# Nanobody replacements at a helical site on an enoyl-CoA hydratase/isomerase

The target is an enoyl-CoA hydratase/isomerase family protein from Alphaproteobacteria: MTAKRVLSEHRTLPSGRLVADILLHAATRCNSLEPQILGELQTAFADALSAKAAFVTLTGDGRHFSTGGDVEAFHEAGDRYGYAERLVGQLQAIVGGMLASNAIIVAAAQGATTGGSAGLLFAADLVIMSEDAFLQPYYAEVGFAPDGGWCALLPERIGAGRALAVQLENRRIPARDALAFGIANRIVPADQLQSALAETVERLDADHVVDAMIAAKRLVWDEGRLDQIANRLAAEHAAFCAEIVKPGTERGMARFLSAL

The starting binder is a 122-residue nanobody: QVQLVESGGGLVQAGGSLRLSCAASGLTFSRYNFGWFRQAPGKEREFVAAIFWDDFTYYADSVKGRFTISRDNSKNTQYLQMNSLKPEDTAVYYCAAQRLYNIVDPERYRYWGQGTQVTVSS

The predicted pose of the binder on its target:
């Protein structure tokens, strides 16, 4: 029996409304995305929404929020297509579910959020980043097609031109740029990240009408827009699976791993 | 035109088993998530089980360990195997489909079947 890689606790605000606190709990692996952590994350979100949580918080323990898919796991997989199909599909389901949920999702991220892990921030409703935090795709360096919403979601926030340039240049997006671009909503010192997250949820609940906030989320992510996002995520999934089996991608993975 | 058609309901004694089927047409079956909901007389429709297109499954606590959801993409059909049935499982069972939405919220399911009656006698 393997140890859990996602922890989830539910708590009640003074208003009586429920918060589900979801923690990526694999710091020794930099919260890298693999089938167990993604399956446990799917369950944690399903549990939160089944319990009618008004708020969901998403955090990661350790130095980094999450460093994306494990390149070594892809390289060493006996069936790379099947592994990619499963992993990218799990992430796509989580990202789509976050956008469609009737809860306000607040994420807090420190250190690196790379590759597909950035999708967890793109799909969150509010994002708090520590000063040291950054986003970076890495797909072009390794030879992967993008996943996680880098092409499906990020253009909604920063425009198609900037989103494409980020992919082509493997551009690092530090917290200050994420704030300026509207990817992040607040930046705090790393040692204040947890308290800022708690404060944000408490003030939203105290100062605003939760049903009105959820109504706004439903208007932004209406059925037509969600259908378009589903098609774009499916296109990312298909492209990732097609590229992962190519010789160029094999060489890219090998080169990335050999550079230590 | 999307259609979902349930079958396999009926009358069964407590402790017995039934297998429900939900045949889907008019959609790309392998890209949809499917669920089962149930509604007993005088009660709200409640979530029973769901299966994502990536084979992730999720169950209501009341049915965990007794019910199993599965899918067969080659037949465009999903199934609910119900074992160790109890009188409180008596309800109309509905299958439903959705693409990217949360699996437990009936408001997120776009397509619904007409329902099939399951009755569990003491």
């Amino acid at each position: 029996m393997t140890a859990k890689r996602v922890l989830s606790e539910h708590r009640t605000l003074p208003s009586g409304r429920l918060v589900a606190d979801i923690l990526l709990h694999a710091a020794t692996r930099c919260n890298s995305l693999e089938p167990q952590i993604l399956g446990e994350l799917q369950t944690a979100f399903a549990d939160a929404l089944s319990a009618k949580a008004a708020f969901v918080t998403l955090t990661g323990d350790g130095r980094h929020f999450s460093t994306g898919g494990d390149v070594e796991a892809f390289h060493e997989a006996g069936d790379r297509y099947g592994y990619a199909e499963r992993l990218v599909g799990q992430l796509q389901a989580i990202v789509g579910g976050m956008l469609a949920s009737n809860a306000i999702i607040v994420a807090a991220a420190q250190g690196a959020t790379t590759g597909g892990s950035a999708g967890l921030l793109f799909a969150a409703d509010l994002v708090i980043m520590s000063e040291d935090a950054f986003l970076q795709p890495y797909y072009a360096e390794v030879g992967f097609a993008p996943d996680g919403g880098w092409c499906a979601l990020l253009p909604e926030r920063i425009g198609a031109g900037r989103a494409l340039a980020v992919q082509l240049e493997n551009r690092r997006i530090p917290a200050r740029d994420a704030l300026a671009f509207g990817i992040a909503n607040r930046i705090v010192p790393a040692d204040q990240l947890q308290s800022a997250l708690a404060e944000t949820v408490e003030r939203l609940d105290a100062d605003h009408v939760v049903d009105a906030m959820i109504a706004a989320k439903r208007l932004v992510w209406d059925e037509g827009r969600l259908d378009q996002i589903a098609n774009r995520l499916a296109a990312e999934h298909a492209a990732f699976c097609a590229e992962i089996v190519k010789p160029g991608t094999e060489r890219g993975m090998a080169r990335f791993l050999s550079a230590l | 035109q999307v259609q979902l058609v349930e079958s396999g309901g009926g009358l069964v004694q407590a402790g017995g088993s039934l297998r429900l089927s939900c045949a889907a047409s008019g959609l790309t079956f392998s890209r949809y998530n499917f669920g089962w909901f149930r509604q007993a007389p005088g009660k709200e429709r409640e979530f029973v089980a769901a299966i994502f297109w990536d084979d992730f499954t999720y169950y209501a606590d009341s049915v965990k360990g007794r019910f199993t959801i599965s899918r067969d993409n080659s037949k465009n059909t999903q199934y609910l195997q119900m074992n160790s049935l109890k009188p409180e499982d008596t309800a109309v069972y509905y299958c439903a489909a959705q693409r990217l939405y949360n699996i437990v919220d009936p408001e997120r399911y776009r397509y619904w079947g007409q329902g099939t009656q399951v009755t569990v006698s003491s």

The site is mostly helical. The binder's CDR2 meets target Q42, T43, A46 and D47 and reaches G89 and A93. CDR3 covers target L49, G96 to N102, and L226 to N231. Numbering is sequential along each chain and follows no antibody scheme. All structures and outcomes are computed, and none is confirmed by experiment.

## Trial 1: F to L at position 52, R to L at position 99

Binder F52 rests on target A93, while binder R99 lies against A230 and hydrogen-bonds to N231. With both replaced, predicted binding is weaker than for the starting design.

The binder has no reliable placement. Leucine cannot make the side-chain bond to N231, though either replacement could be responsible.

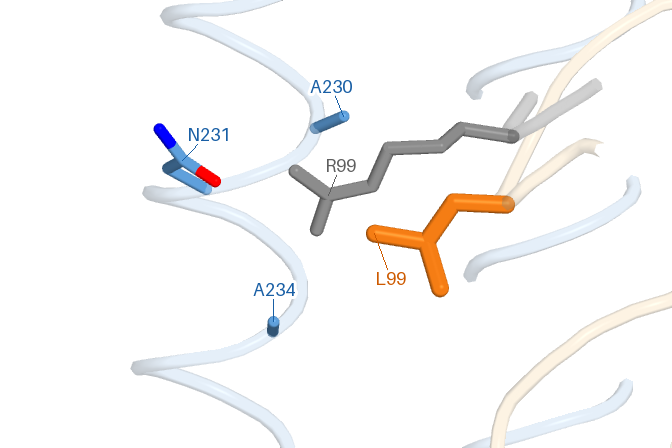
R to L at position 99 near target A230, N231 and A234, with the old side chain gray, the new one orange and target residues blue. Here and below, any dashes link polar atoms that lie close in one sampled model; some don't hold up in repeat predictions, and the text doesn't count them.

## Trial 2: Y to F at position 58, R to P at position 108

Binder Y58 contacts target A46 and hydrogen-bonds to D47, and binder R108 bonds to the backbone of target A100. Predicted affinity falls.

The new geometry is uncertain. Both replacements remove hydrogen-bonding groups, a plausible cost, and proline may also distort CDR3.

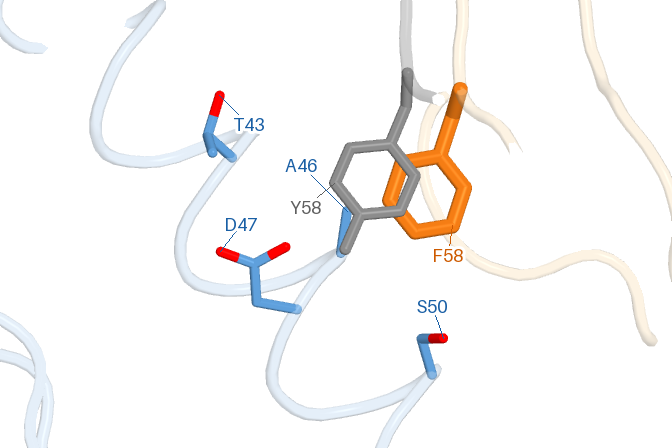
Y to F at position 58, with target T43, A46, D47 and S50.

## Trial 3: N to F at position 102

Binder N102 sits against target L49. Predicted binding is about the same, so the starting design remains the running best.

F102 contacts target A46 instead, perhaps trading one contact for another of similar worth.

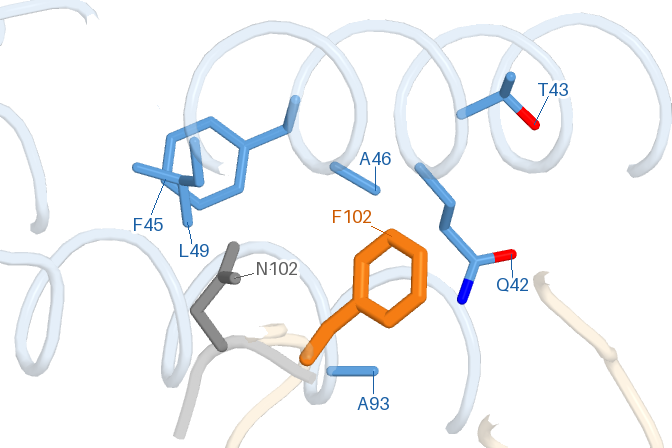
N to F at position 102, near target F45, A46 and L49.

## Trial 4: R to F at position 99, L to T at position 100

Binder R99 contacts target A230 and bonds to N231. Binder L100 nestles against target G96, I229 and A230, with a backbone-to-backbone hydrogen bond to G97. The pair weakens predicted binding.

No dependable pose emerges. Phenylalanine lacks arginine's hydrogen-bond donors and threonine offers less nonpolar surface than leucine, so both may contribute.

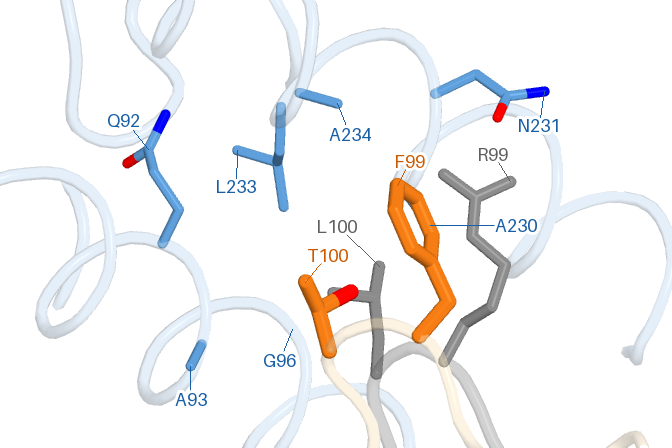
R to F at position 99 and L to T at position 100, with target G96, A230 and N231.

## Trial 5: Y to K at position 58, Y to D at position 101

Binder Y58 meets target A46 and D47, while binder Y101 lies on A100 and L226. Here predicted affinity falls.

The contacts cannot be read with confidence, but charged groups probably suit these partly nonpolar patches poorly.

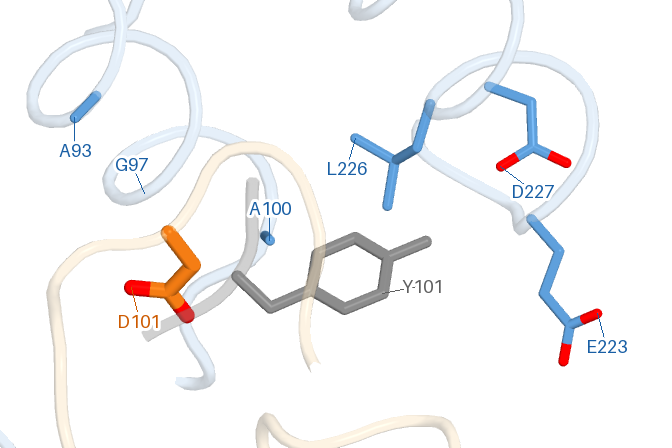
Y to D at position 101, with target A100, E223, L226 and D227.

## Trial 6: R to K at position 31

Binder R31, in CDR1, only grazes target A234 and H237. Predicted binding is weaker with lysine.

The pose becomes uncertain although the charge is preserved. Such faint starting contacts do not explain the result.

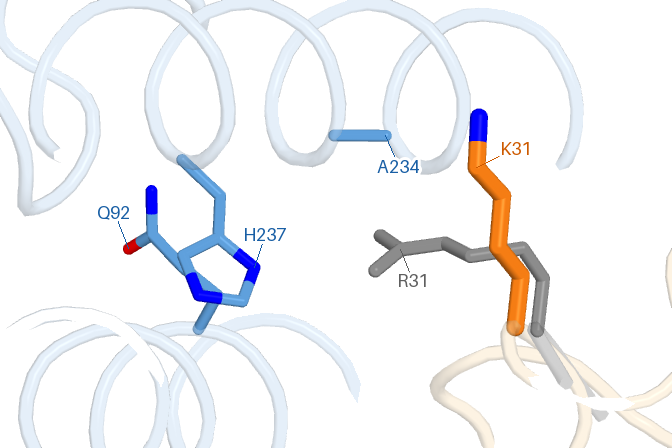
R to K at position 31, with target Q92, A234 and H237.

## Trial 7: Y to H at position 101, R to F at position 110

Binder Y101 touches target A100 and L226, and binder R110 forms a salt bridge with D227. Replacing both lowers predicted affinity.

No trustworthy arrangement is found. Losing the charge that pairs with D227 is one possible cause.

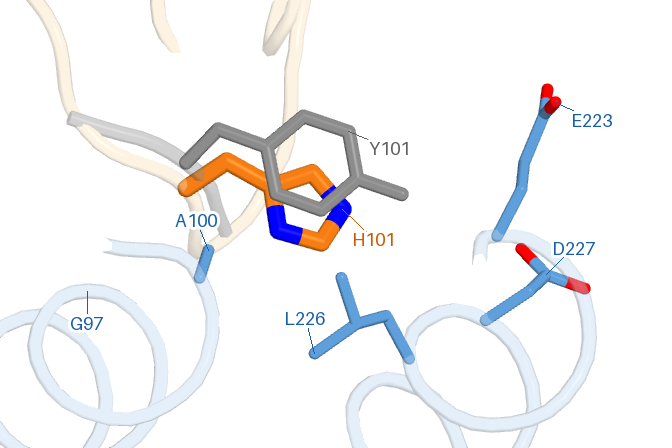
Y to H at position 101, with target G97, A100 and L226.

## Trial 8: F to L at position 56, R to D at position 108

Binder F56 covers target Q42 and T43, while binder R108 bonds to the backbone of A100. Predicted binding is weaker, leaving the starting design as the running best.

The binder's placement is unresolved. The missing ring, the missing hydrogen-bond donor or both could account for the loss.

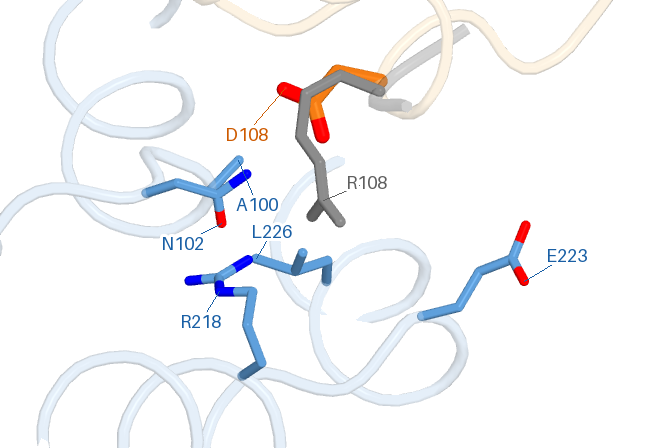
R to D at position 108, with target A100, N102 and R218.

## Trial 9: Q to A at position 98, Y to I at position 101

Binder Q98 has no consistent target contact, and binder Y101 lies on target A100 and L226. Predicted binding is far stronger, and both replacements enter the running best.

A98 likewise makes no steady contact, and I101 only brushes target G97 and A100. Elsewhere, binder L100 gains target L226, F56 gains A46, and Y58 gains S50. Smaller side chains may let the loops settle closer, though neither replacement can be credited alone.

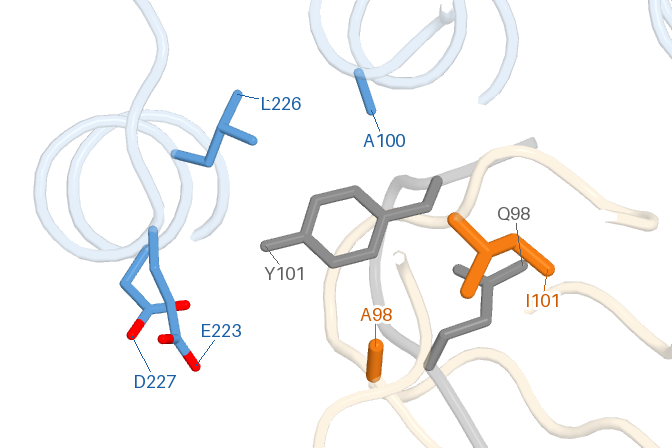
Q to A at position 98 and Y to I at position 101, with target A100, E223 and L226.

## Trial 10: W to A at position 53, N to D at position 102

In the running best, binder W53 contacts target G89, Q92 and H237, and binder N102 touches target S101 and N102. Predicted affinity rises, and both replacements are kept.

A53 has no lasting contact. Binder D102 meets target L49 and S101 and hydrogen-bonds to the backbone of target N102. A carboxylate is a good partner for a backbone NH, which may explain the gain, but removing the bulky tryptophan could also help.

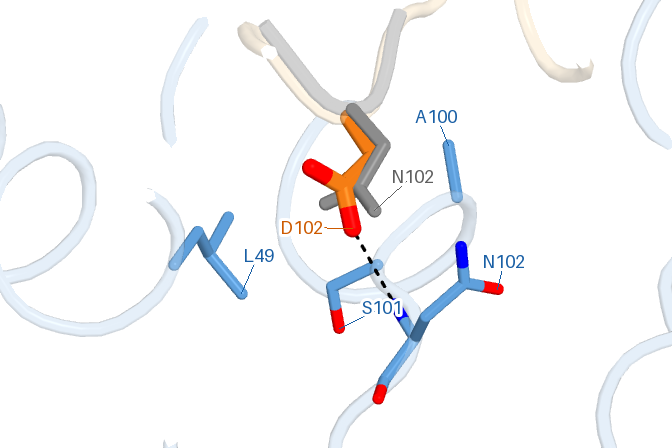
N to D at position 102, with target L49, S101 and N102.

## Trial 11: I to P at position 103

Binder I103 rests against target A46. Proline makes predicted binding stronger and is carried forward.

P103 only skims target L49. Binder V104 gains contact with L49, while binder D105 loses its hydrogen bond to target N102. Proline restricts the backbone, so the benefit may come from loop shape.

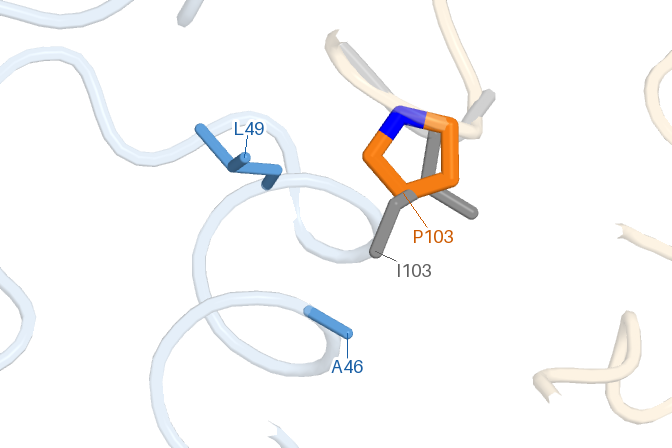
I to P at position 103, with target A46 and L49.

## Trial 12: R to D at position 108

Binder R108 now bonds to the backbones of target A100 and W221 and lies against R218 despite their like charges. Predicted affinity falls sharply, and arginine stays.

Binder D108 and D105 both hydrogen-bond to target N102, and D105 loses its salt bridge with R218. Arginine's reach to backbone carbonyls probably outweighs any repulsion, a reading that also fits trial 8.

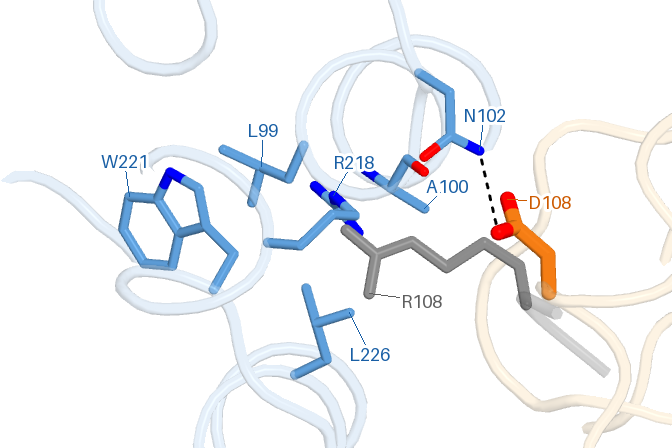
R to D at position 108, with target A100, N102, R218 and W221.

## Trial 13: D to W at position 102, D to A at position 105

Binder D102 touches target L49 and S101 and bonds to the N102 backbone, while binder D105 pairs with target R218. Predicted binding is weaker, so neither replacement is kept.

W102 spreads over target F45, A46, L49, G97 and S101 and bonds to the G97 backbone. Binder E107 gains a bond to target N102. However, A105 makes no steady contact, binder V104 leaves L49, and R108 loses its bond to W221. The added packing seemingly fails to offset these losses.

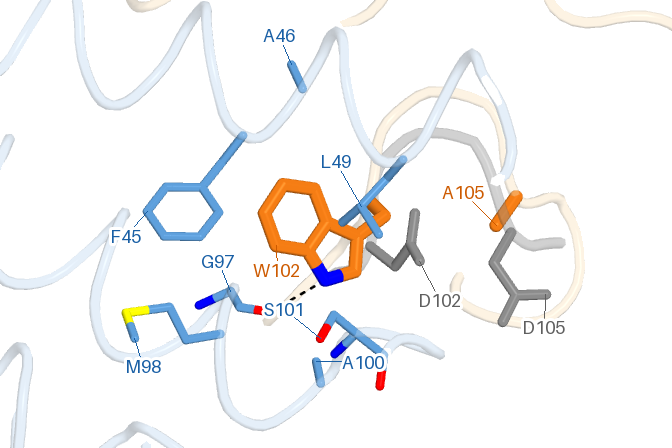
D to W at position 102 and D to A at position 105, with target F45, L49, G97 and S101.

## Trial 14: D to N at position 102, R to T at position 110

Binder D102 bonds to the backbone of target N102, and binder R110 forms salt bridges with target E223 and D227. Predicted binding is far weaker than for the running best.

Binder N102 keeps only target L49, and T110 scarcely reaches E223. The binder also loses the contacts of F56 with target A46, D105 with R218, and R108 with W221. Losing polar anchors may shift the whole interface, though the two effects cannot be separated.

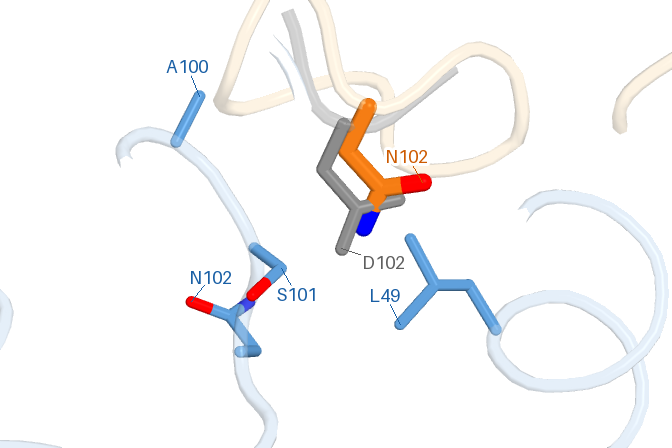
D to N at position 102, with target L49, S101 and N102.

## The resulting design and what the target wants

The overall best comes from trial 11, with far stronger predicted binding than the start. It carries A53, A98, I101, D102 and P103: QVQLVESGGGLVQAGGSLRLSCAASGLTFSRYNFGWFRQAPGKEREFVAAIFADDFTYYADSVKGRFTISRDNSKNTQYLQMNSLKPEDTAVYYCAAARLIDPVDPERYRYWGQGTQVTVSS

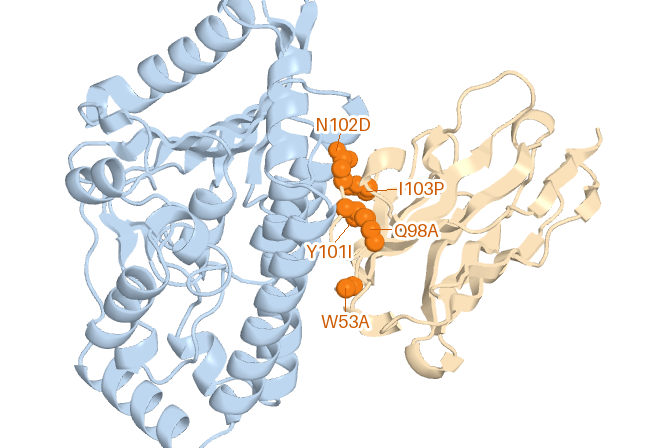
The final complex, with the target pale blue, the binder pale orange and side chains that differ from the start as orange spheres.

The predictions favor a CDR3 with well-placed charged anchors. The clearest case is binder R108, a long hydrogen-bond donor to the backbones of target A100 and W221. Paired trials also support binder R110 beside target E223 and D227, D105 beside R218, R99 at N231, and D102 at the N102 backbone.

For packing, the modelled interface uses aromatic binder F56 and Y58 along target Q42 to S50, with Y58 bonding to D47. Aliphatic binder L100 covers target G96, L226 and A230, and V104 covers L49 and S50. The predictions also favor proline at binder position 103, A98 together with I101, and A53 together with D102.

They argue against reversing the charge at position 108 merely because target R218 is near, and against trading polar anchors for nonpolar bulk. Neither aromatic tried at position 102 gives a design with higher predicted affinity, and even the mild R to K at position 31 lowers it.